# Designing a minibinder for a charged, helical surface

A surface crowded with charged side chains is already well served by water, so a binder has to repay every polar group it buries while finding whatever nonpolar surface lies between them. That is the problem at this mostly helical site on 4-hydroxy-tetrahydrodipicolinate synthase from Candidatus Marsarchaeota group 2.

Target sequence: MRPSGIYVPIITPLTNEGAIDLEGLRTLVDKLIGSGVNGIVPLGTSGEFALLNQDERAEVIQTVVHQANGRVPVIAGVSDAGTRNAVENALKAERLGADAVIATPPYYYHVSPQGLFEHFKLIADSVSIPVMVYNIPSYTHTEIPIHTLKRIAQLDRLVGMKYTTTDFQSFLEALYELKSDKFSVMIGSDSMIFQAIQAGGDGAVTGLANIAPKECVQIYSQLKAGNTDTALRIQKEIFPLAQAMGIGDFPAALKEMANMLGLKAGPVRRPLQPLNQEQRQIVRNALLSSGLLKN

Starting minibinder, 77 residues: DDFDDLRFDRNPDDPAFRRFALDAARRRLRRVRRDGEDRGGSREDADREARERFRRVLELFGFDDDQQEDFFREVLR

Folding the sequences together gives this model.
Amino acid sequence: MRPSGIYVPIITPLTNEGAIDLEGLRTLVDKLIGSGVNGIVPLGTSGEFALLNQDERAEVIQTVVHQANGRVPVIAGVSDAGTRNAVENALKAERLGADAVIATPPYYYHVSPQGLFEHFKLIADSVSIPVMVYNIPSYTHTEIPIHTLKRIAQLDRLVGMKYTTTDFQSFLEALYELKSDKFSVMIGSDSMIFQAIQAGGDGAVTGLANIAPKECVQIYSQLKAGNTDTALRIQKEIFPLAQAMGIGDFPAALKEMANMLGLKAGPVRRPLQPLNQEQRQIVRNALLSSGLLKN
Amino acid sequence: DDFDDLRFDRNPDDPAFRRFALDAARRRLRRVRRDGEDRGGSREDADREARERFRRVLELFGFDDDQQEDFFREVLR
């Protein structure tokens, strides 16, 4: 598998009591698949993975894999700050039927380039399913050096990278140095889907697709069809949503917008704070201006 | 509980962990053998490659040399 197109790092619906809302999760999976997304990524940053215990993570993976029922690939997040824990997470995700796994570099501690490389090598050596790098310096405080990424990209089972960055020059460097017929380079920034794909990126793993899946899919499909003006217009229409996702404690704004659209996303889990009334009005206005919500 | 076989101590002496690790190792071995066959390689080379990869993973979970040897003997049965 070499991922391309629109992958959704799905939110994790919660009940008002803070438990995982499995019916909300099943409904979300069906809606996203029905909208034409190319794959689903549970237990990413948008999924609040760091706030879920091991049983909860297993429950999310099992539910998503079962509900997807082979209609699209499921790429399970297996991130941890420690290599042993990340390897264990990957083994469990494979046992639960994930089609692939995705992991950040280790976070919290500063890790040498050799430690970064060995982290991904041990994950790749432990499983028989594909592995993706989740490069997100803003949440890991780790900039993986390009030379180290090139070594990682050559590992068996390494099939791509989700790169969450607003530094487009850094995205282009990764794209030019890493993309191959066996290794995809996908943008993780919600605001740069059009630009990344037009530059030769393989697609997007975009949290925006939780609430605007058809629009994200159309940016990709229209660019592939040569309809650049149409794809750019769609990017501009949903750009206020991409900006609104940064309001409050991520992913509180994303889940609030999903709730306003009738998706049962529920609250965020502590210590993340719900939006206040002013913040709710800002995200509501973004939904109205993008056309996803009508008065 | 559907998750009982995923709740174990992560050490070589826990029978549930050992069963989980054997299943994972056998899945990985089948994949390495298939990929080696597709490239025209020998089954012996594939088994050696798989053993070397799993040795490093088993070390991560605290298997000593004797425990690794016993483990691989069981994987290859």
């Amino acid at each position: 598998m070499r991922p391309s197109g629109i992958y959704v790092p799905i939110i994790t619906p919660l009940t008002n009591e803070g438990a995982i809302d499995l019916e909300g999760l099943r409904t979300l999976v069906d809606k996203l698949i029905g909208s034409g997304v190319n794959g689903i990524v549970p237990l990413g940053t948008s999924g609040e993975f760091a706030l879920l215990n091991q049983d909860e993570r297993a429950e999310v993976i099992q539910t998503v894999v079962h509900q997807a029922n082979g209609r699209v690939p499921v790429i399970a997040g297996v991130s941890d700050a420690g290599t042993r824990n990340a390897v264990e997470n990957a083994l469990k995700a494979e046992r639960l039927g994930a089609d692939a796994v995705i992991a950040t570099p280790p976070y919290y501690y500063h890790v040498s380039p050799q430690g970064l490389f060995e982290h991904f090598k041990l994950i790749a050596d432990s499983v028989s399913i594909p592995v993706m790098v989740y490069n997100i310096p803003s949440y890991t405080h780790t900039e993986i050096p390009i030379h180290t990424l090139k070594r990682i990209a050559q590992l068996d089972r390494l099939v791509g990278m989700k790169y969450t960055t607003t530094d487009f020059q850094s995205f282009l460097e990764a794209l030019y140095e890493l993309k191959s017929d066996k290794f995809s380079v996908m943008i993780g920034s919600d605001s740069m889907i059009f630009q990344a794909i037009q530059a030769g990126g393989d697609g997007a793993v975009t949290g925006l697709a939780n609430i605007a899946p058809k629009e994200c899919v159309q940016i990709y499909s229209q660019l592939k069809a040569g309809n650049t003006d149409t794809a750019l217009r769609i990017q501009k229409e949903i750009f206020p949503l991409a900006q609104a996702m940064g309001i409050g404690d991520f992913p509180a704004a994303l889940k609030e917008m999903a709730n306003m659209l009738g998706l049962k996303a529920g609250p965020v889990r502590r210590p993340l704070q719900p939006l206040n009334q002013e913040q709710r009005q800002i995200v509501r206005n973004a939904l109205l201006s993008s056309g996803l919500l009508k008065n | 509980d559907d998750f009982d076989d995923l709740r174990f101590d992560r050490n070589p002496d826990d029978p549930a962990f050992r069963r989980f690790a054997l299943d994972a190792a056998r899945r990985r071995l089948r994949r390495v053998r298939r990929d080696g066959e597709d490239r025209g390689g020998s089954r012996e080379d594939a088994d050696r490659e798989a053993r070397e990869r799993f040795r490093r993973v088993l070390e991560l979970f605290g298997f000593d040399d004797d425990q690794q040897e016993d483990f691989f003997r069981e994987v290859l049965r």

The binder approaches with three helices and the loop that follows the first. Each trial makes one substitution in the best design so far. All structures and changes in binding here come from computation rather than measurement.

## 1. L60V

Leu60, on the binder's third helix, rests against the target's Thr83, Arg84 and Val87. L60V is predicted to weaken binding, so leucine stays. The variant cannot be placed reliably on the target, but a shorter, beta-branched side chain may well fall short of this patch.

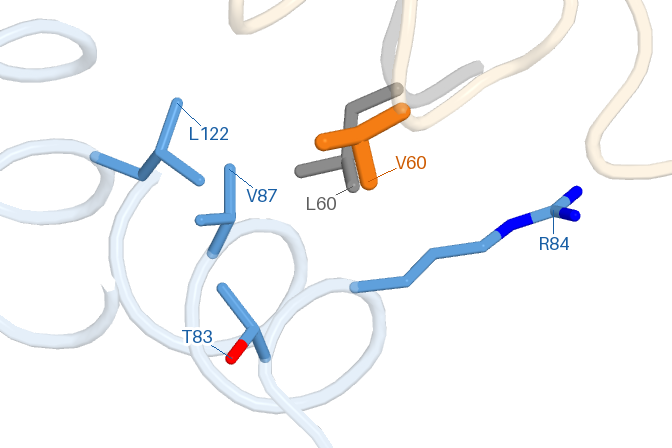
L60V beside target Thr83, Arg84 and Val87, with the old side chain gray, the new one orange and target residues blue. Only one of the repeated predictions is pictured each time, with dashes for its possible hydrogen bonds; the description keeps to bonds found in a majority of the models.

## 2. L60F

L60F offers the same patch an aromatic ring in place of leucine. The prediction flags it as probably far looser than the best design so far. Again there is no trustworthy pose. With both a smaller and a larger residue losing, I infer that the patch selects for shape, and leucine remains.

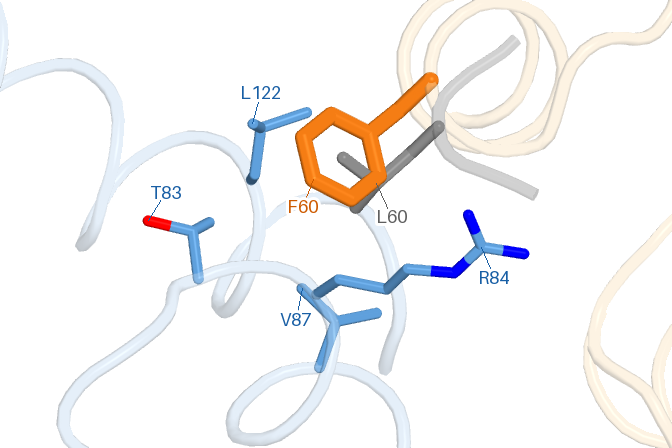
L60F beside target Thr83, Arg84, Val87 and Leu122.

## 3. R31H

Arg31, on the binder's second helix, lies against target Ser128 and hydrogen-bonds to its backbone, close to the like charge of target Arg157. The R31H variant should bind about as well as the best design so far, by prediction, and is not adopted. Histidine touches and hydrogen-bonds to Arg157, but the Ser128 contacts go, as does binder Arg28's bond to the target's Val127 backbone. Gains and losses plausibly cancel.

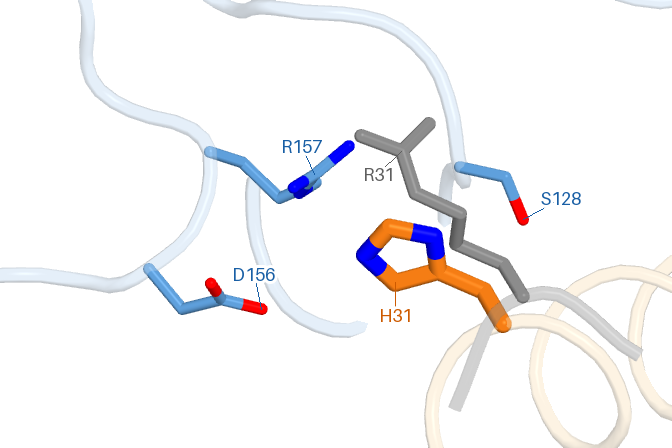
R31H with target Ser128, Asp156 and Arg157.

## 4. R27H

A turn earlier on that helix, Arg27 sits near another positive charge, target Arg95. Here R27H lowers predicted binding, and arginine is kept. No dependable pose shows why, but removing a like charge is evidently not enough; arginine's reach or charge may be useful at this position.

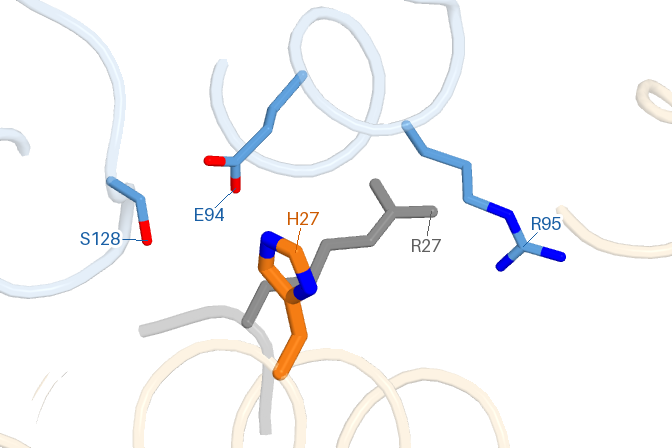
R27H with target Glu94, Arg95 and Ser128.

## 5. R28N

Next door, binder Arg28 hydrogen-bonds to the target's Val127 backbone and forms a salt bridge with its Asp156, while pressing against its positively charged Arg157. In the presence of R28N, modelled binding appears enhanced, and the substitution is carried forward.

Asparagine gives up the salt bridge and bonds to the backbone of target Asp125 and Val127, where a helix runs out into a loop. Helix ends tend to leave backbone groups unpaired, and a compact, neutral amide probably satisfies them without crowding Arg157 with positive charge.

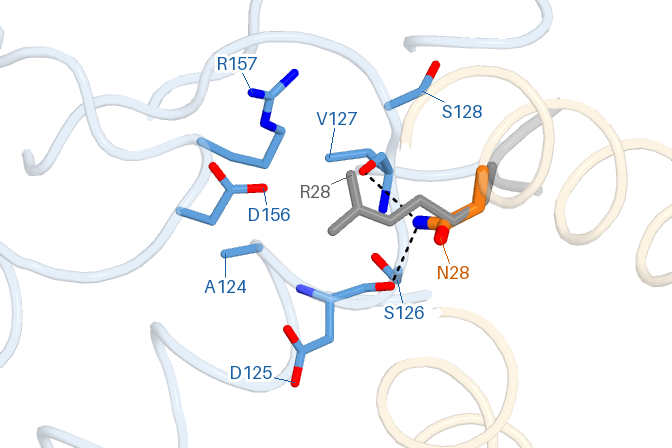
R28N beside the target's Ala124 to Ser128 stretch, Asp156 and Arg157.

## 6. F54G

Phe54, on the binder's third helix, leans on target Ser126. F54G removes the side chain and is computed to weaken binding, so it is dropped. Glycine makes no lasting contact, and binder Asn28 loses its bond to target Val127. The ring may brace this region, although glycine could also simply destabilize the helix.

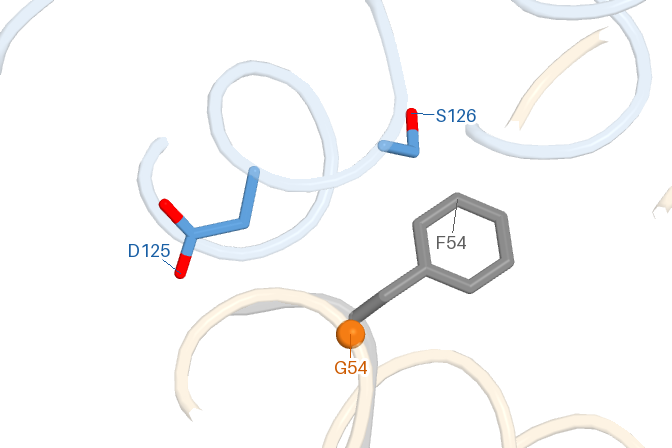
F54G with target Asp125 and Ser126.

## 7. R31Q

Binder Arg31 now lies against both Ser128 and the like-charged Arg157 of the target, still bonding to the Ser128 backbone. R31Q comes out of the calculation as probably indistinguishable from the best design so far, and arginine stays. Glutamine keeps only the packing on Ser128, and binder Asp35 loses its salt bridge to Arg157. Relief of repulsion may offset those losses at this tolerant position.

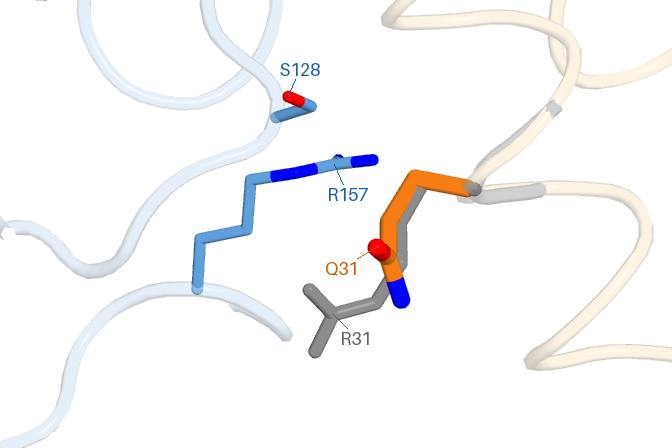
R31Q with target Ser128 and Arg157.

## 8. D5E

Asp5, on the binder's first helix, forms a salt bridge with target Arg95. The D5E variant is expected to bind about as well as the best design so far, which keeps its aspartate. Glutamate makes the same bridge, suggesting that the flexible arginine accommodates either length of acid.

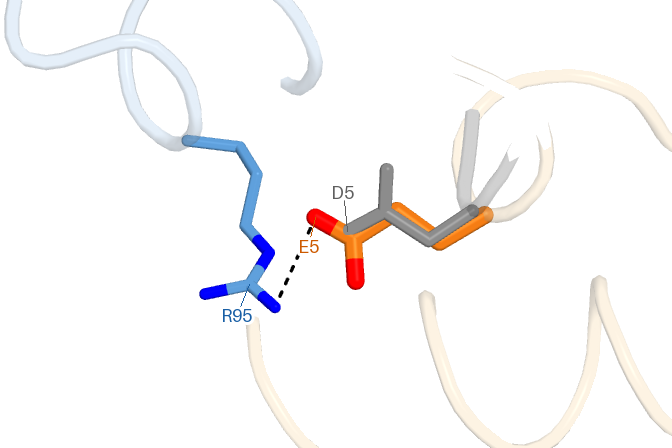
D5E with target Arg95.

## 9. L6S

The neighbouring binder residue, Leu6, nestles against target Lys92 and Leu96. Here L6S lowers computed binding and is discarded. Serine finds no stable partner, binder Phe3 slips off target Glu59, and binder Asp5 loses its bridge to target Arg95. Leucine's nonpolar packing seems to hold the first helix where its neighbours can make their own contacts.

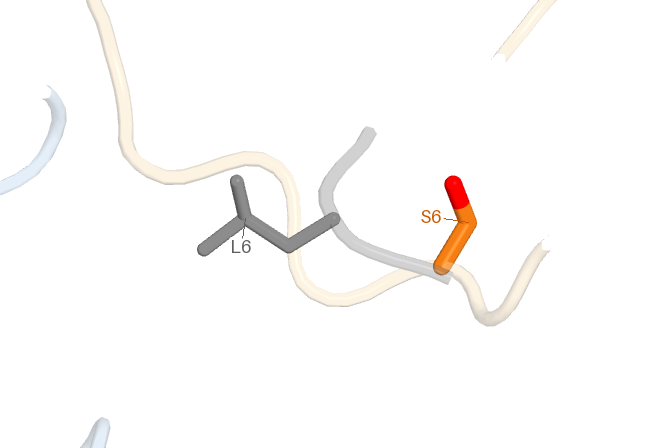
L6S, with the old binder laid onto the new pose.

## 10. G41D

Gly41 lies in the loop between the binder's second and third helices and has no persistent contact with the target. With G41D present, predicted binding appears enhanced, and this becomes the best design so far. Aspartate has no persistent contact either, and binder Asp35 loses its bridge to target Arg157, so the contacts do not explain the gain. An effect on loop conformation or overall charge is possible.

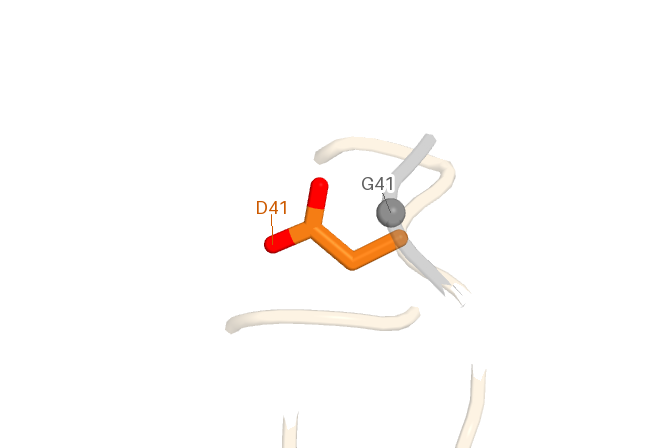
G41D, with no target residue near enough to draw.

## 11. N28S

Binder Asn28 bonds to the backbone of target Asp125 and Val127, and N28S shortens it while keeping it polar. The substitution is predicted to weaken binding greatly, so asparagine stays. Serine only grazes target Asp125 and Ser128, and binder Arg53 and Arg56 lose their respective salt bridges to target Asp125 and Glu118. A hydroxyl probably cannot span the backbone groups that the amide reaches.

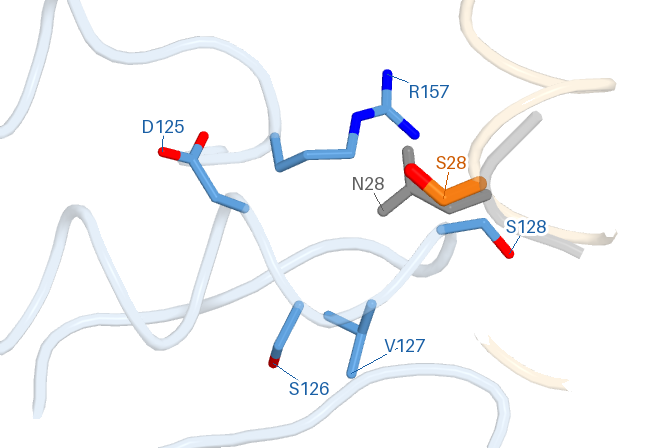
N28S beside target Asp125 to Ser128 and Arg157.

## 12. F8Y

Phe8, in the loop after the binder's first helix, rests on target Lys92. F8Y adds a hydroxyl to the ring, and the prediction marks it as probably tighter than the best design so far. It is carried forward.

Tyrosine keeps the lysine contact while touching and hydrogen-bonding to target Glu88. Adding a polar partner without sacrificing the ring's packing apparently outweighs the loss of binder Leu6's backbone bond to Lys92 and binder Arg56's bridge to target Glu118.

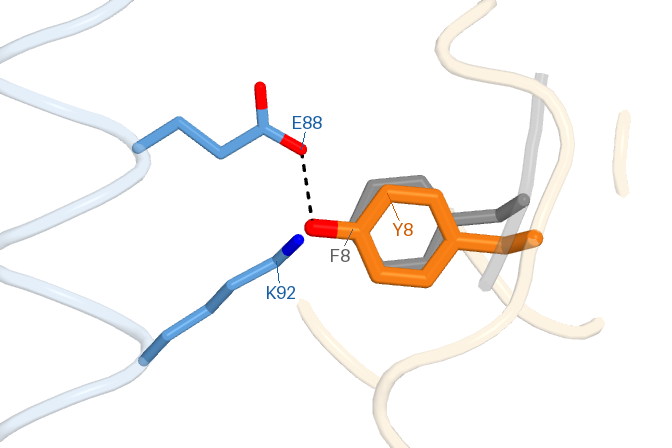
F8Y with target Glu88 and Lys92.

## 13. D35E

Asp35, on the binder's second helix, currently sits near the like charge of target Asp156. The D35E variant is expected to bind less tightly than the best design so far and is not kept. Glutamate gains a salt bridge to target Arg157 while staying close to Asp156. The contacts alone do not account for the loss, a reminder that an added ion pair need not be a net gain.

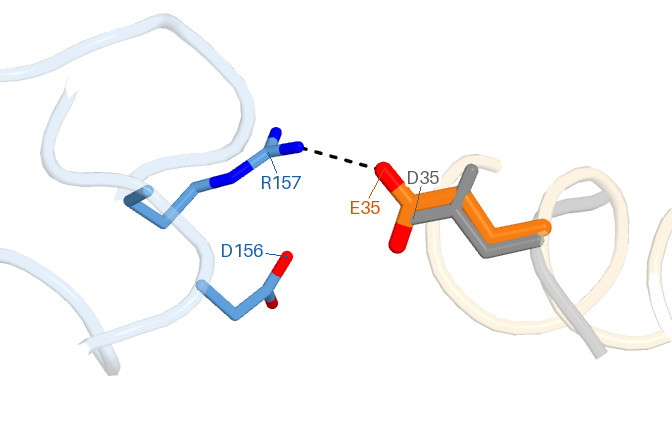
D35E with target Asp156 and Arg157.

## 14. N28W

N28W puts an indole where the binder's amide bonds to the backbone of target Asp125 and Val127. Here the substitution sharply lowers predicted binding, and asparagine remains.

Tryptophan preserves those bonds and adds packing against target Asp125, Val127, Ser128 and Arg157. Elsewhere, however, binder Phe3 loses contact with target Leu96, and binder Arg27 stops packing against target Glu94. I suspect that the bulky ring fits only by shifting the rest of the binder.

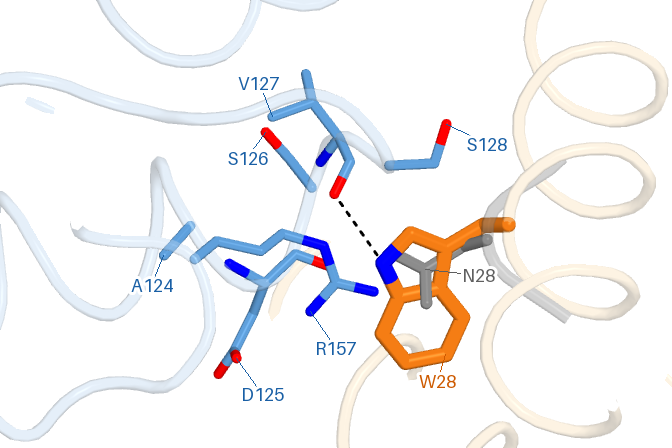
N28W beside target Ala124 to Ser128 and Arg157.

## 15. R27Q

Binder Arg27 now lies along target Glu94 and forms a salt bridge with it. In the presence of R27Q, modelled binding appears diminished, so arginine is retained. Glutamine still touches Glu94 but trades the ion pair for a hydrogen bond. Binder Tyr8 also loses its packing on target Glu88, though binder Arg56 regains target Glu118. Together with the histidine result, this suggests a preference for a long, positive side chain.

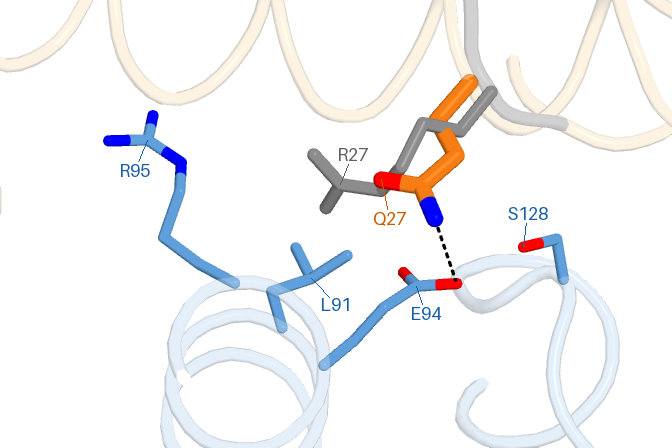
R27Q with target Leu91, Glu94, Arg95 and Ser128.

## 16. N28L

N28L replaces the binder's amide, still bonded to the target's Asp125 and Val127 backbone, with a hydrocarbon of similar size. It weakens binding in the prediction and is set aside. Leucine merely brushes target Asp125, Val127 and Ser128. Binder Arg53 gains packing on target Asp156 but loses its bridge to Asp125, which binder Val57 also leaves. Size alone seems insufficient without the ability to hydrogen-bond.

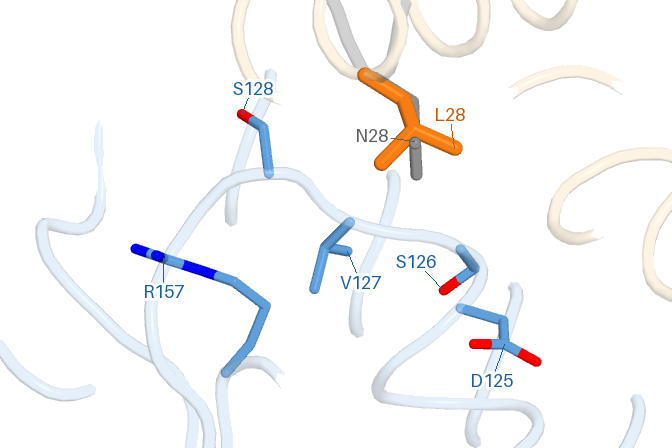
N28L beside target Asp125 to Ser128 and Arg157.

## 17. F3L

Phe3, on the binder's first helix, contacts target Ala58, Glu59, Gln62 and Leu96. The F3L variant is predicted to bind more tightly than the best design so far and is adopted. Leucine touches only Ala58 and Gln62, and binder Val57 loses contact with target Asp125. The contacts give no clear reason for the gain; perhaps leucine sits more comfortably in the helix or against this partly polar surface.

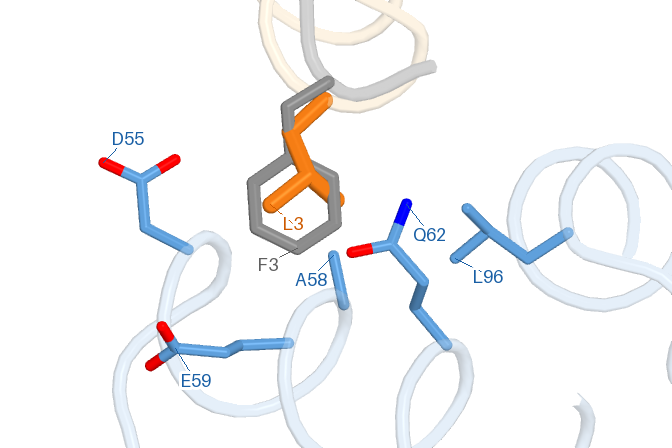
F3L with target Ala58, Glu59, Gln62 and Leu96.

## The design and the site

The overall best design carries R28N, G41D, F8Y and F3L. It is predicted to bind far better than the starting design, and its interface is modelled with confidence.

Final sequence: DDLDDLRYDRNPDDPAFRRFALDAARRNLRRVRRDGEDRGDSREDADREARERFRRVLELFGFDDDQQEDFFREVLR

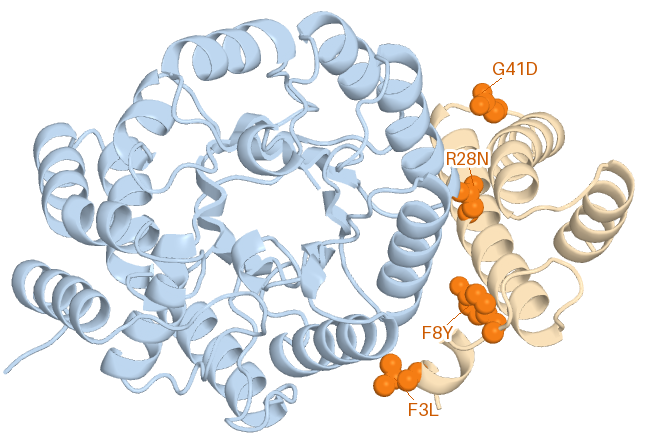
The final complex, with the target pale blue, the binder pale orange and side chains that differ from the start as orange spheres.

The predictions favor a compact amide at binder position 28, where asparagine ends up bonding to the backbone of target Asp125, Ser126 and Val127. Arginine and leucine fare worse there, and serine and tryptophan far worse.

For packing, they favor binder Leu60 against target Thr83, Arg84 and Val87, Leu6 against target Lys92 and Leu96, Leu3 against target Ala58 and Gln62, and Phe54 against target Ser126. Binder Phe20 and Phe61 cover the area around target Leu91, though neither is tested.

Among polar contacts, they favor binder Tyr8, with its ring on target Lys92 and a hydrogen bond to target Glu88, and binder Arg27 paired with target Glu94. Binder position 5 accepts either acid, position 31 tolerates histidine or glutamine, and aspartate is preferred to glycine at position 41 for no visible reason.

They argue against resizing binder Leu60, stripping down Leu6 or Phe54, neutralizing Arg27 or lengthening Asp35. Extra contacts are a poor guide by themselves: the predictions favor side chains whose size and chemistry suit their patch of the target.